# Nanobody variants against a Clostridium phosphoesterase

The starting design is a 123-residue nanobody (VHH) that sits against a helix and neighboring strand of a Clostridium phosphoesterase, using both its CDR loops and its framework. All structures and binding effects described here come from computation, not experiment.

Target sequence, possibly one domain of the protein: MLIAVVSDTHRMNKFINLAKEAIKDADILIHLGDNIEDVEILERNFNGKVYAVAGNCDYSSKYPKEGIIEVCGKKIFYTHGDLYGVKSSINNIYYKGRELGADVVLFGHTHQQLIEKGEGVILMNPGSVSLPRLKGRYIGIIDIDDNGDIDTYLREIKE

Starting nanobody: QLQLQESGPGLVKPSETLSLTCTVSGGSVIVEGQLLGWIRQPPGKGLEWIGDINDSGIPNYNPSLENRVTISVDTSKNQFSLKLSSVTAADTAVYYCARGSSTQVLGSAGGVRGQGTLVTVSS

Modelled complex:
Amino acid sequence: MLIAVVSDTHRMNKFINLAKEAIKDADILIHLGDNIEDVEILERNFNGKVYAVAGNCDYSSKYPKEGIIEVCGKKIFYTHGDLYGVKSSINNIYYKGRELGADVVLFGHTHQQLIEKGEGVILMNPGSVSLPRLKGRYIGIIDIDDNGDIDTYLREIKE
Amino acid sequence: QLQLQESGPGLVKPSETLSLTCTVSGGSVIVEGQLLGWIRQPPGKGLEWIGDINDSGIPNYNPSLENRVTISVDTSKNQFSLKLSSVTAADTAVYYCARGSSTQVLGSAGGVRGQGTLVTVSS
């Protein structure tokens, strides 16, 4: 089971279209907000399931502010991150994930890619394909095998 | 080598304020890009994040505790502290101080953590 994670696309069609190519092999797309209207571009001709959350710059009620899904027996908590102060510290969202029993916690908002493996919880921020604040443009990939083993990595988007 | 050591009373009466100090040795208490924080482990339960404070003195607290928590830094003593007001038996736990970057989980094996101190809330 392959999950693509995209965040902070900010209505920049050039980079949204590059991300669209990079998600083609995924079974699931999760968009972490800013902006949820960009999901419409990403989901065209995408053959998998699509989940999304609203970010701090999203004003539509089409998507919730956070969500939980279960994939191959693994719990994934996903949110934009603004409600958890992720620009100041990852600890609030990490320990929220622990409270929820999450195996993976997904957030955006900072435009800074991160994979941090705590005790029993994997944190991932894919960064921003459109407005990265660190070197490189990325999407997140979560690969859950038949044994339930989770592999997480960043897939670079090259212009 | 950087070390963190908790100190404070091991017994606190209900409704009083729990007060702990973390002494930093082998380095400065304030380091650019580093957070200082407190976590706890109640008996038979998992770790719980209490809060942290950044290198500019801006705190971030667990919403479930935020009305009762104060974290502060004393650079003259190379220490930082925790105050938790209005304690009950539910606040009985092993308390740890920790330091890490804003991209590290405080109290994880990848960061720096004290040995922990048991605080019991009992009459």

Residues are numbered sequentially along each chain, not by an antibody scheme. The binder's framework residues I39, L47 and W49 gather around target Y95, and W49 also covers target N91 and N92 on the same helix. Target S89 meets binder L35 of CDR1 and hydrogen-bonds with binder D52 of CDR2. In the binder's CDR3, T103 rests on target L114, V105 lies against target Y94 and Y95, and L106 leans on target N91 while making backbone hydrogen bonds to target N91 and Y95.

Each candidate is made from the incumbent, the best design so far, and compared with it.

## Candidate 1: N60Y

N60Y, in CDR2, leaves predicted binding about the same, so the starting design remains the incumbent. The asparagine only grazes target G85, S88 and S89, whereas the tyrosine settles against G85. Glycine leaves backbone exposed for a ring to lie on, but that contact brings no evident advantage here.

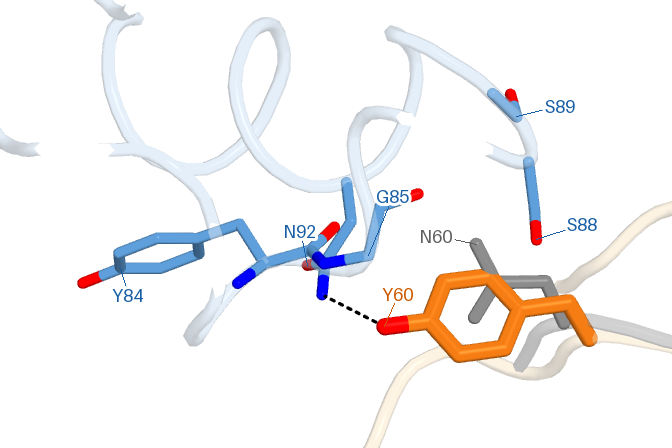
Binder edit N60Y, with the old side chain in gray, the new one in orange, and target Y84, G85, S88, S89 and N92 in blue. The close-ups each come from a single predicted structure, whose polar contacts are dashed; the text counts only contacts that most of the models share.

## Candidate 2: V105Q

The CDR3 edit V105Q is predicted to impair binding and is dropped. Valine presents a compact nonpolar surface to the rings of target Y94 and Y95. Glutamine is longer and has an amide that needs hydrogen-bond partners, so it probably fits this spot less well. The candidate cannot be placed reliably on the target, leaving its new contacts unknown.

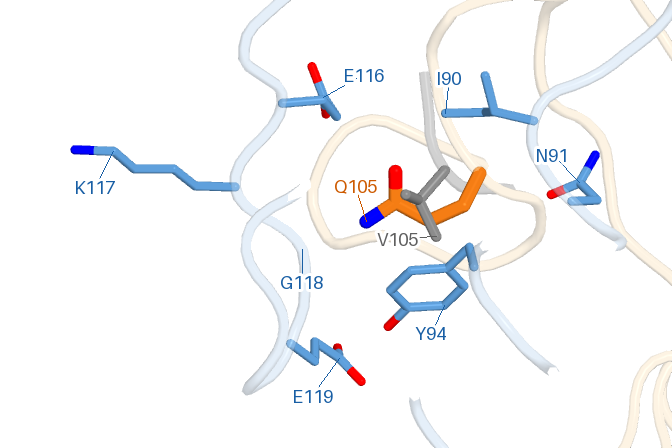
Binder edit V105Q, shown with target residues including I90, N91, Y94 and E116.

## Candidate 3: T103E/V105N

For T103E/V105N, both in CDR3, the predicted effect is strongly negative, and the incumbent stands. The pair puts a charge where threonine meets target L114 and a polar amide where valine meets target Y94 and Y95. Both changes plausibly suit those nonpolar contacts poorly, but there is no dependable model of the complex, and their shares of the loss cannot be separated.

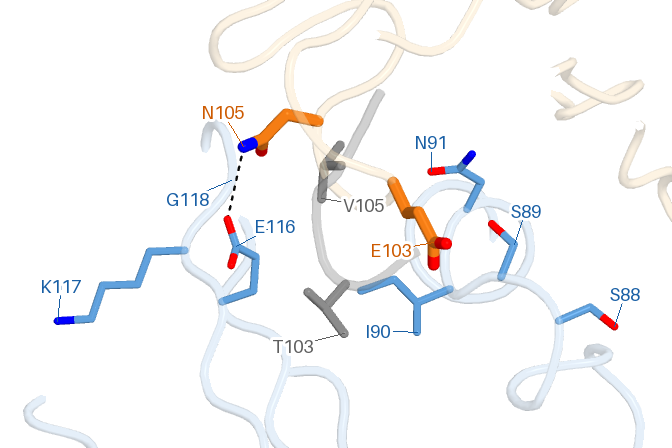
Binder edits T103E/V105N, with target S88 through N91 and E116 through G118.

## Candidate 4: D52N/T103Y

D52N/T103Y is disfavored by the calculation and is not kept. In CDR2, asparagine removes the charge from the group that hydrogen-bonds to target S89. In CDR3, a large ring replaces the small threonine beside target L114. A weaker hydrogen bond, crowding or both could be responsible, though how this candidate sits is uncertain.

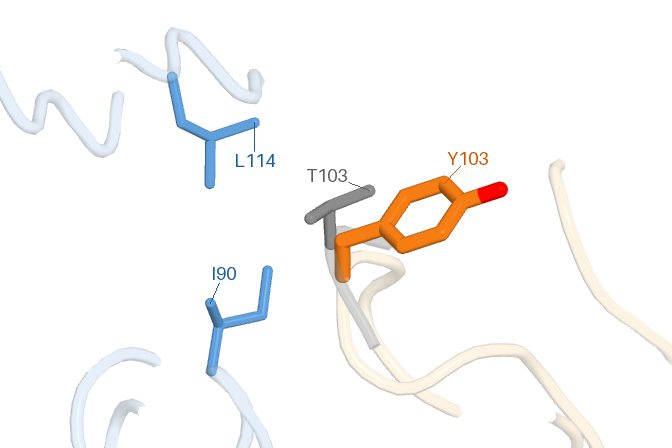
The binder's T103Y edit beside target I90 and L114.

## Candidate 5: T103L

T103L, made alone, has a negative predicted effect, so threonine stays. Leucine might seem a natural partner for target L114, which the threonine touches, yet no trustworthy binding arrangement emerges. One inference is that room at binder position 103 is limited, and extra nonpolar surface does not compensate for extra bulk.

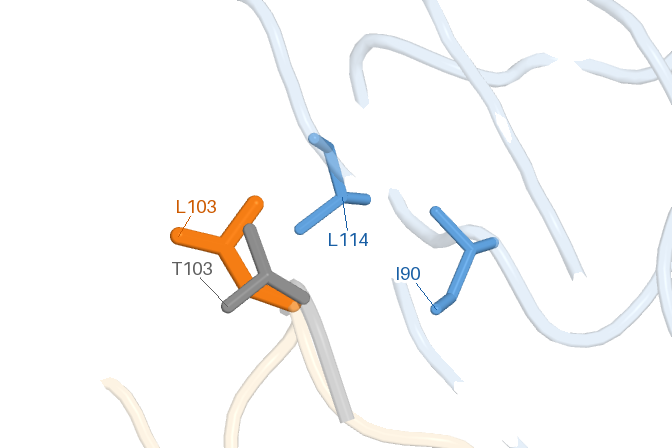
Binder edit T103L, with target I90 and L114.

## Candidate 6: Q34Y/A109P

Q34Y/A109P is predicted to improve binding, and this candidate becomes the incumbent. Binder position 34, in CDR1, has no consistent target contact as either glutamine or tyrosine. In CDR3, A109 brushes target E119, while the proline holds no lasting contact at this stage.

The contacts therefore do not explain the gain. Proline restricts the backbone and might steady CDR3, but neither edit is tested alone, so neither can take the credit.

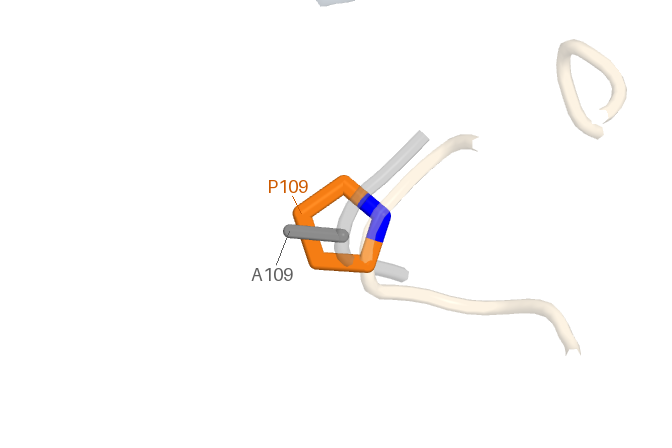
The binder's A109P edit, with no target residue near enough to be drawn.

## Candidate 7: V105Y/L106R

The adjacent CDR3 edits V105Y/L106R are strongly disfavored by the calculation, and both are discarded. In the incumbent, this segment lies against target N91, Y94 and Y95 and makes backbone hydrogen bonds to the helix. Tyrosine adds considerable bulk, and arginine adds length and positive charge. Either could disturb that close fit, although the modelled placement is too uncertain to show how.

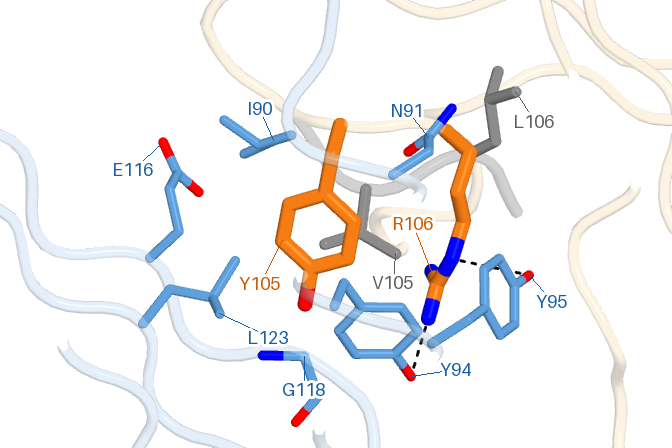
Binder edits V105Y/L106R among target residues including N91, Y94, Y95 and L123.

## Candidate 8: V105K

V105K is predicted to impair binding severely, leaving the incumbent unchanged. A long, charged side chain replaces the valine against target Y94 and Y95, and its contacts cannot be assigned with confidence. Target E116 and E119 are nearby, but their opposite charge does not rescue the lysine. As with glutamine, the result suggests a site suited to something compact and nonpolar.

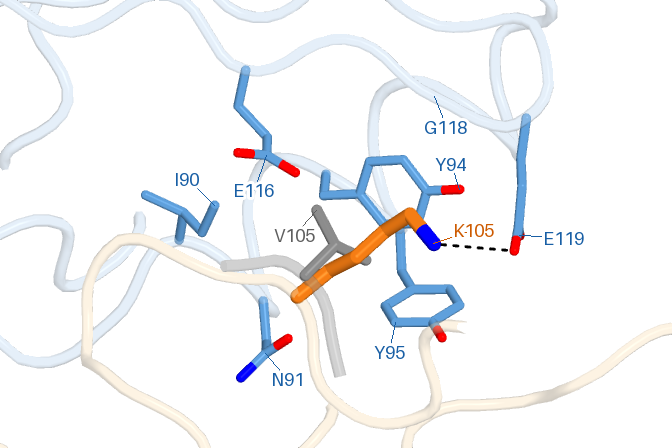
Binder edit V105K, with target residues including Y94, Y95, E116 and E119.

## Candidate 9: T103S

With T103S, the predicted effect is essentially neutral, and the incumbent keeps threonine. Removing the methyl group turns packing against target L114 into glancing contact with target I90, L114 and E116. That packing appears dispensable. Since every candidate with a larger residue here fares worse, small size may matter more.

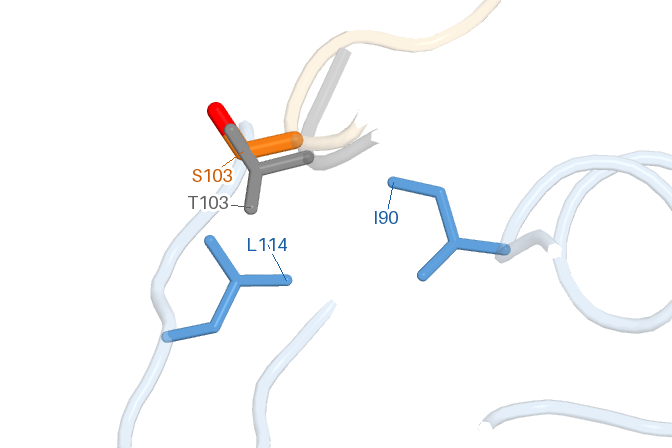
Binder edit T103S next to target I90 and L114.

## Candidate 10: I30S

I30S, in CDR1, is favored by the calculation and joins Q34Y/A109P in the incumbent. Neither side chain engages the target consistently, and elsewhere binder I39 loses its packing against target Y95, so the interface offers no clear explanation. Serine may better suit a solvent-facing position or alter the loop's shape, but this is conjecture.

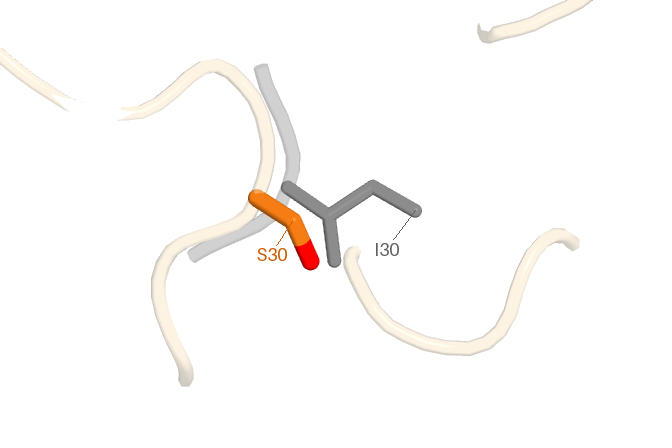
Binder edit I30S, with no target residue close enough to appear.

## Candidate 11: N60Y

N60Y, now made on the updated incumbent, again makes no appreciable difference to predicted binding and is not adopted. Here the asparagine already rests against target S89. Tyrosine keeps that contact, reaches target G85, and hydrogen-bonds to target N92 and the backbone of target Y84. Binder I39 also returns to target Y95. The added interactions may only repay the cost of stripping water from polar groups and fixing a larger side chain in place.

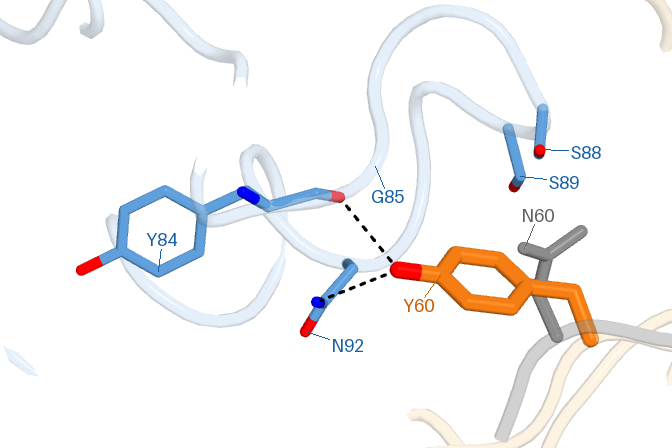
Binder edit N60Y, shown with target Y84, G85, S88, S89 and N92.

## Candidate 12: L106I

For L106I, in CDR3, the predicted effect is positive, and the edit is carried forward. Isoleucine preserves leucine's packing against target N91 and the backbone hydrogen bonds to target N91 and Y95. The visible difference lies elsewhere, as binder I39 regains its contact with target Y95.

That contact also returns with N60Y without a benefit, so it is unlikely to be the whole explanation. Isoleucine branches closer to the backbone and may help hold the loop in its bound shape.

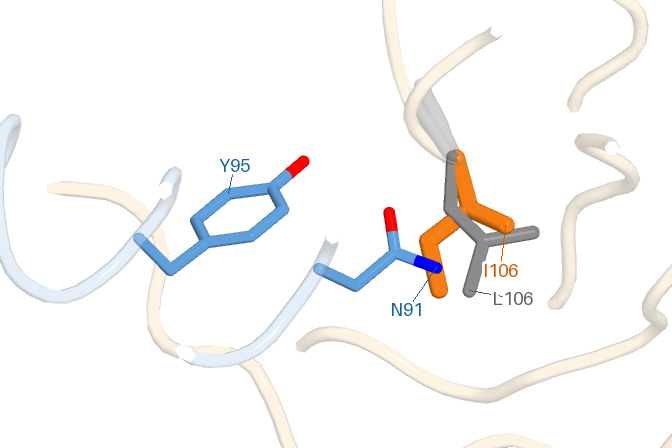
Binder edit L106I beside target N91 and Y95.

## Candidate 13: G107T

G107T, in CDR3, is predicted to impair binding and is set aside. Glycine only skims target Y95, whereas threonine hydrogen-bonds to it. Other contacts appear as well: binder L35 packs against target S89, binder I58 meets target S88, and binder N60 hydrogen-bonds to that same serine.

In exchange, binder I39 leaves target Y95, binder V105 loses the contact it has with target I90 in the incumbent, and binder I106 loses its backbone hydrogen bond to target Y95. Adding a side chain seems to shift the nanobody away from more valuable interactions.

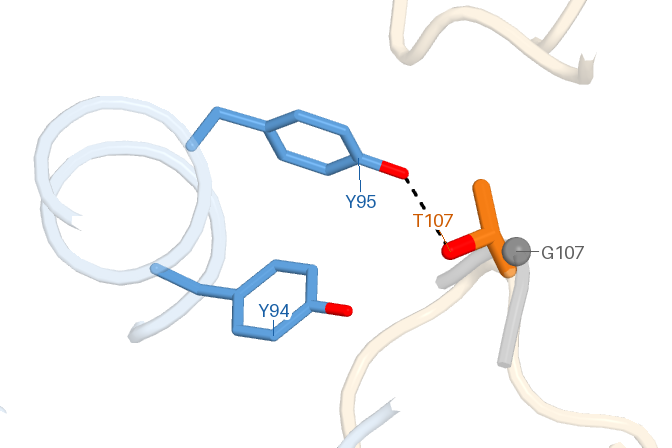
Binder edit G107T, with target Y94 and Y95.

## Candidate 14: S102K/G107K

S102K/G107K puts two lysines in CDR3, with a strongly negative predicted effect, and neither is retained. Binder position 102 stays peripheral, trading faint contacts with target I90 and L114 for faint ones with target S88 and I90. Binder K107 replaces glycine's light touch on target Y95 with a salt bridge to target E116, a hydrogen bond to the backbone of target K117, and packing against target E119.

These attractive-looking contacts do not account for the loss. Together with G107T, the result suggests that the loop needs glycine's small size or backbone freedom, although S102K may contribute.

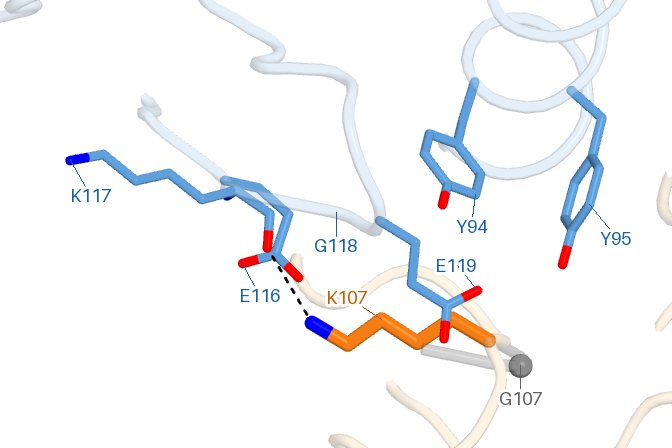
The binder's G107K edit, with target Y94, Y95 and E116 through E119.

## Candidate 15: V105I

V105I is heavily disfavored by the calculation, so valine remains. In the incumbent, it nestles against target I90 and Y94 and makes a backbone hydrogen bond to target E116. Isoleucine instead packs against target Y94, Y95 and E116, losing both the I90 contact and the hydrogen bond, while binder L35 gains contact with target S89. One extra carbon appears sufficient to displace the loop from a snug site, even with nonpolar character preserved.

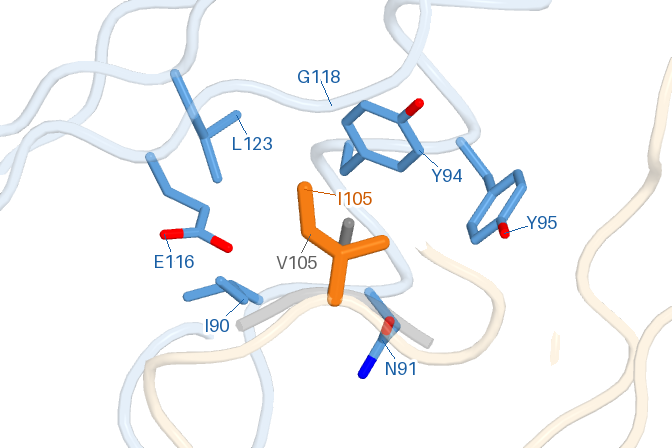
Binder edit V105I among target residues including I90, Y94, Y95 and E116.

## The resulting design: I30S/Q34Y/L106I/A109P

The best design overall is candidate 12, which carries I30S/Q34Y/L106I/A109P. The calculation favors it over the start by a large margin, and its interface is modelled with confidence.

Final nanobody: QLQLQESGPGLVKPSETLSLTCTVSGGSVSVEGYLLGWIRQPPGKGLEWIGDINDSGIPNYNPSLENRVTISVDTSKNQFSLKLSSVTAADTAVYYCARGSSTQVIGSPGGVRGQGTLVTVSS

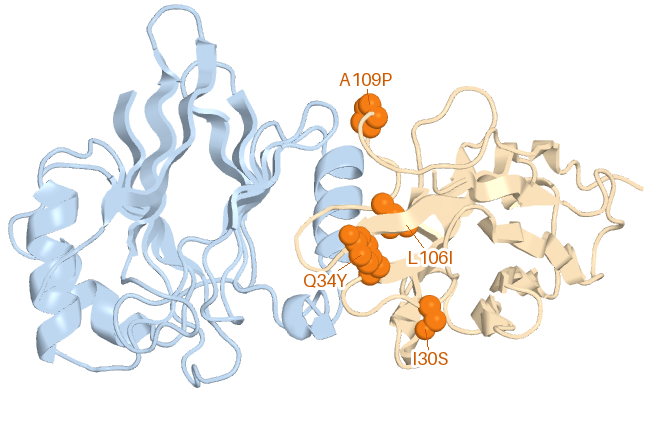
The whole final complex, with the target in pale blue, the binder in pale orange and the side chains that differ from the start as orange spheres.

## What this target wants from a binder

The predictions favor a binder that covers the target helix at I90, N91, N92, Y94 and Y95 and reaches the adjacent strand at L114 and E116. Nonpolar and aromatic framework residues supply part of that cover, with binder I39 on target Y95 and binder W49 across target N91, N92 and Y95. In CDR2, binder D52 supplies hydrogen bonds to target S89 and N91, while binder position 60 accepts asparagine or tyrosine.

In the binder's CDR3, the clearest preference is for valine at 105, fitted against target I90 and Y94 with a backbone hydrogen bond to target E116. The predictions also favor a small threonine or serine at 103, isoleucine over leucine at 106 with its backbone hydrogen bonds intact, and glycine at 107. Binder S30 and the Y34/P109 pair are worth keeping, although only P109 packs against the target in the final model, at E119.

The calculations argue against larger or polar residues at binder position 105, bulk at 103, and side chains added at 107 to reach new partners. On this surface, preserving the close fit of CDR3 is predicted to matter more than collecting extra hydrogen bonds or a salt bridge.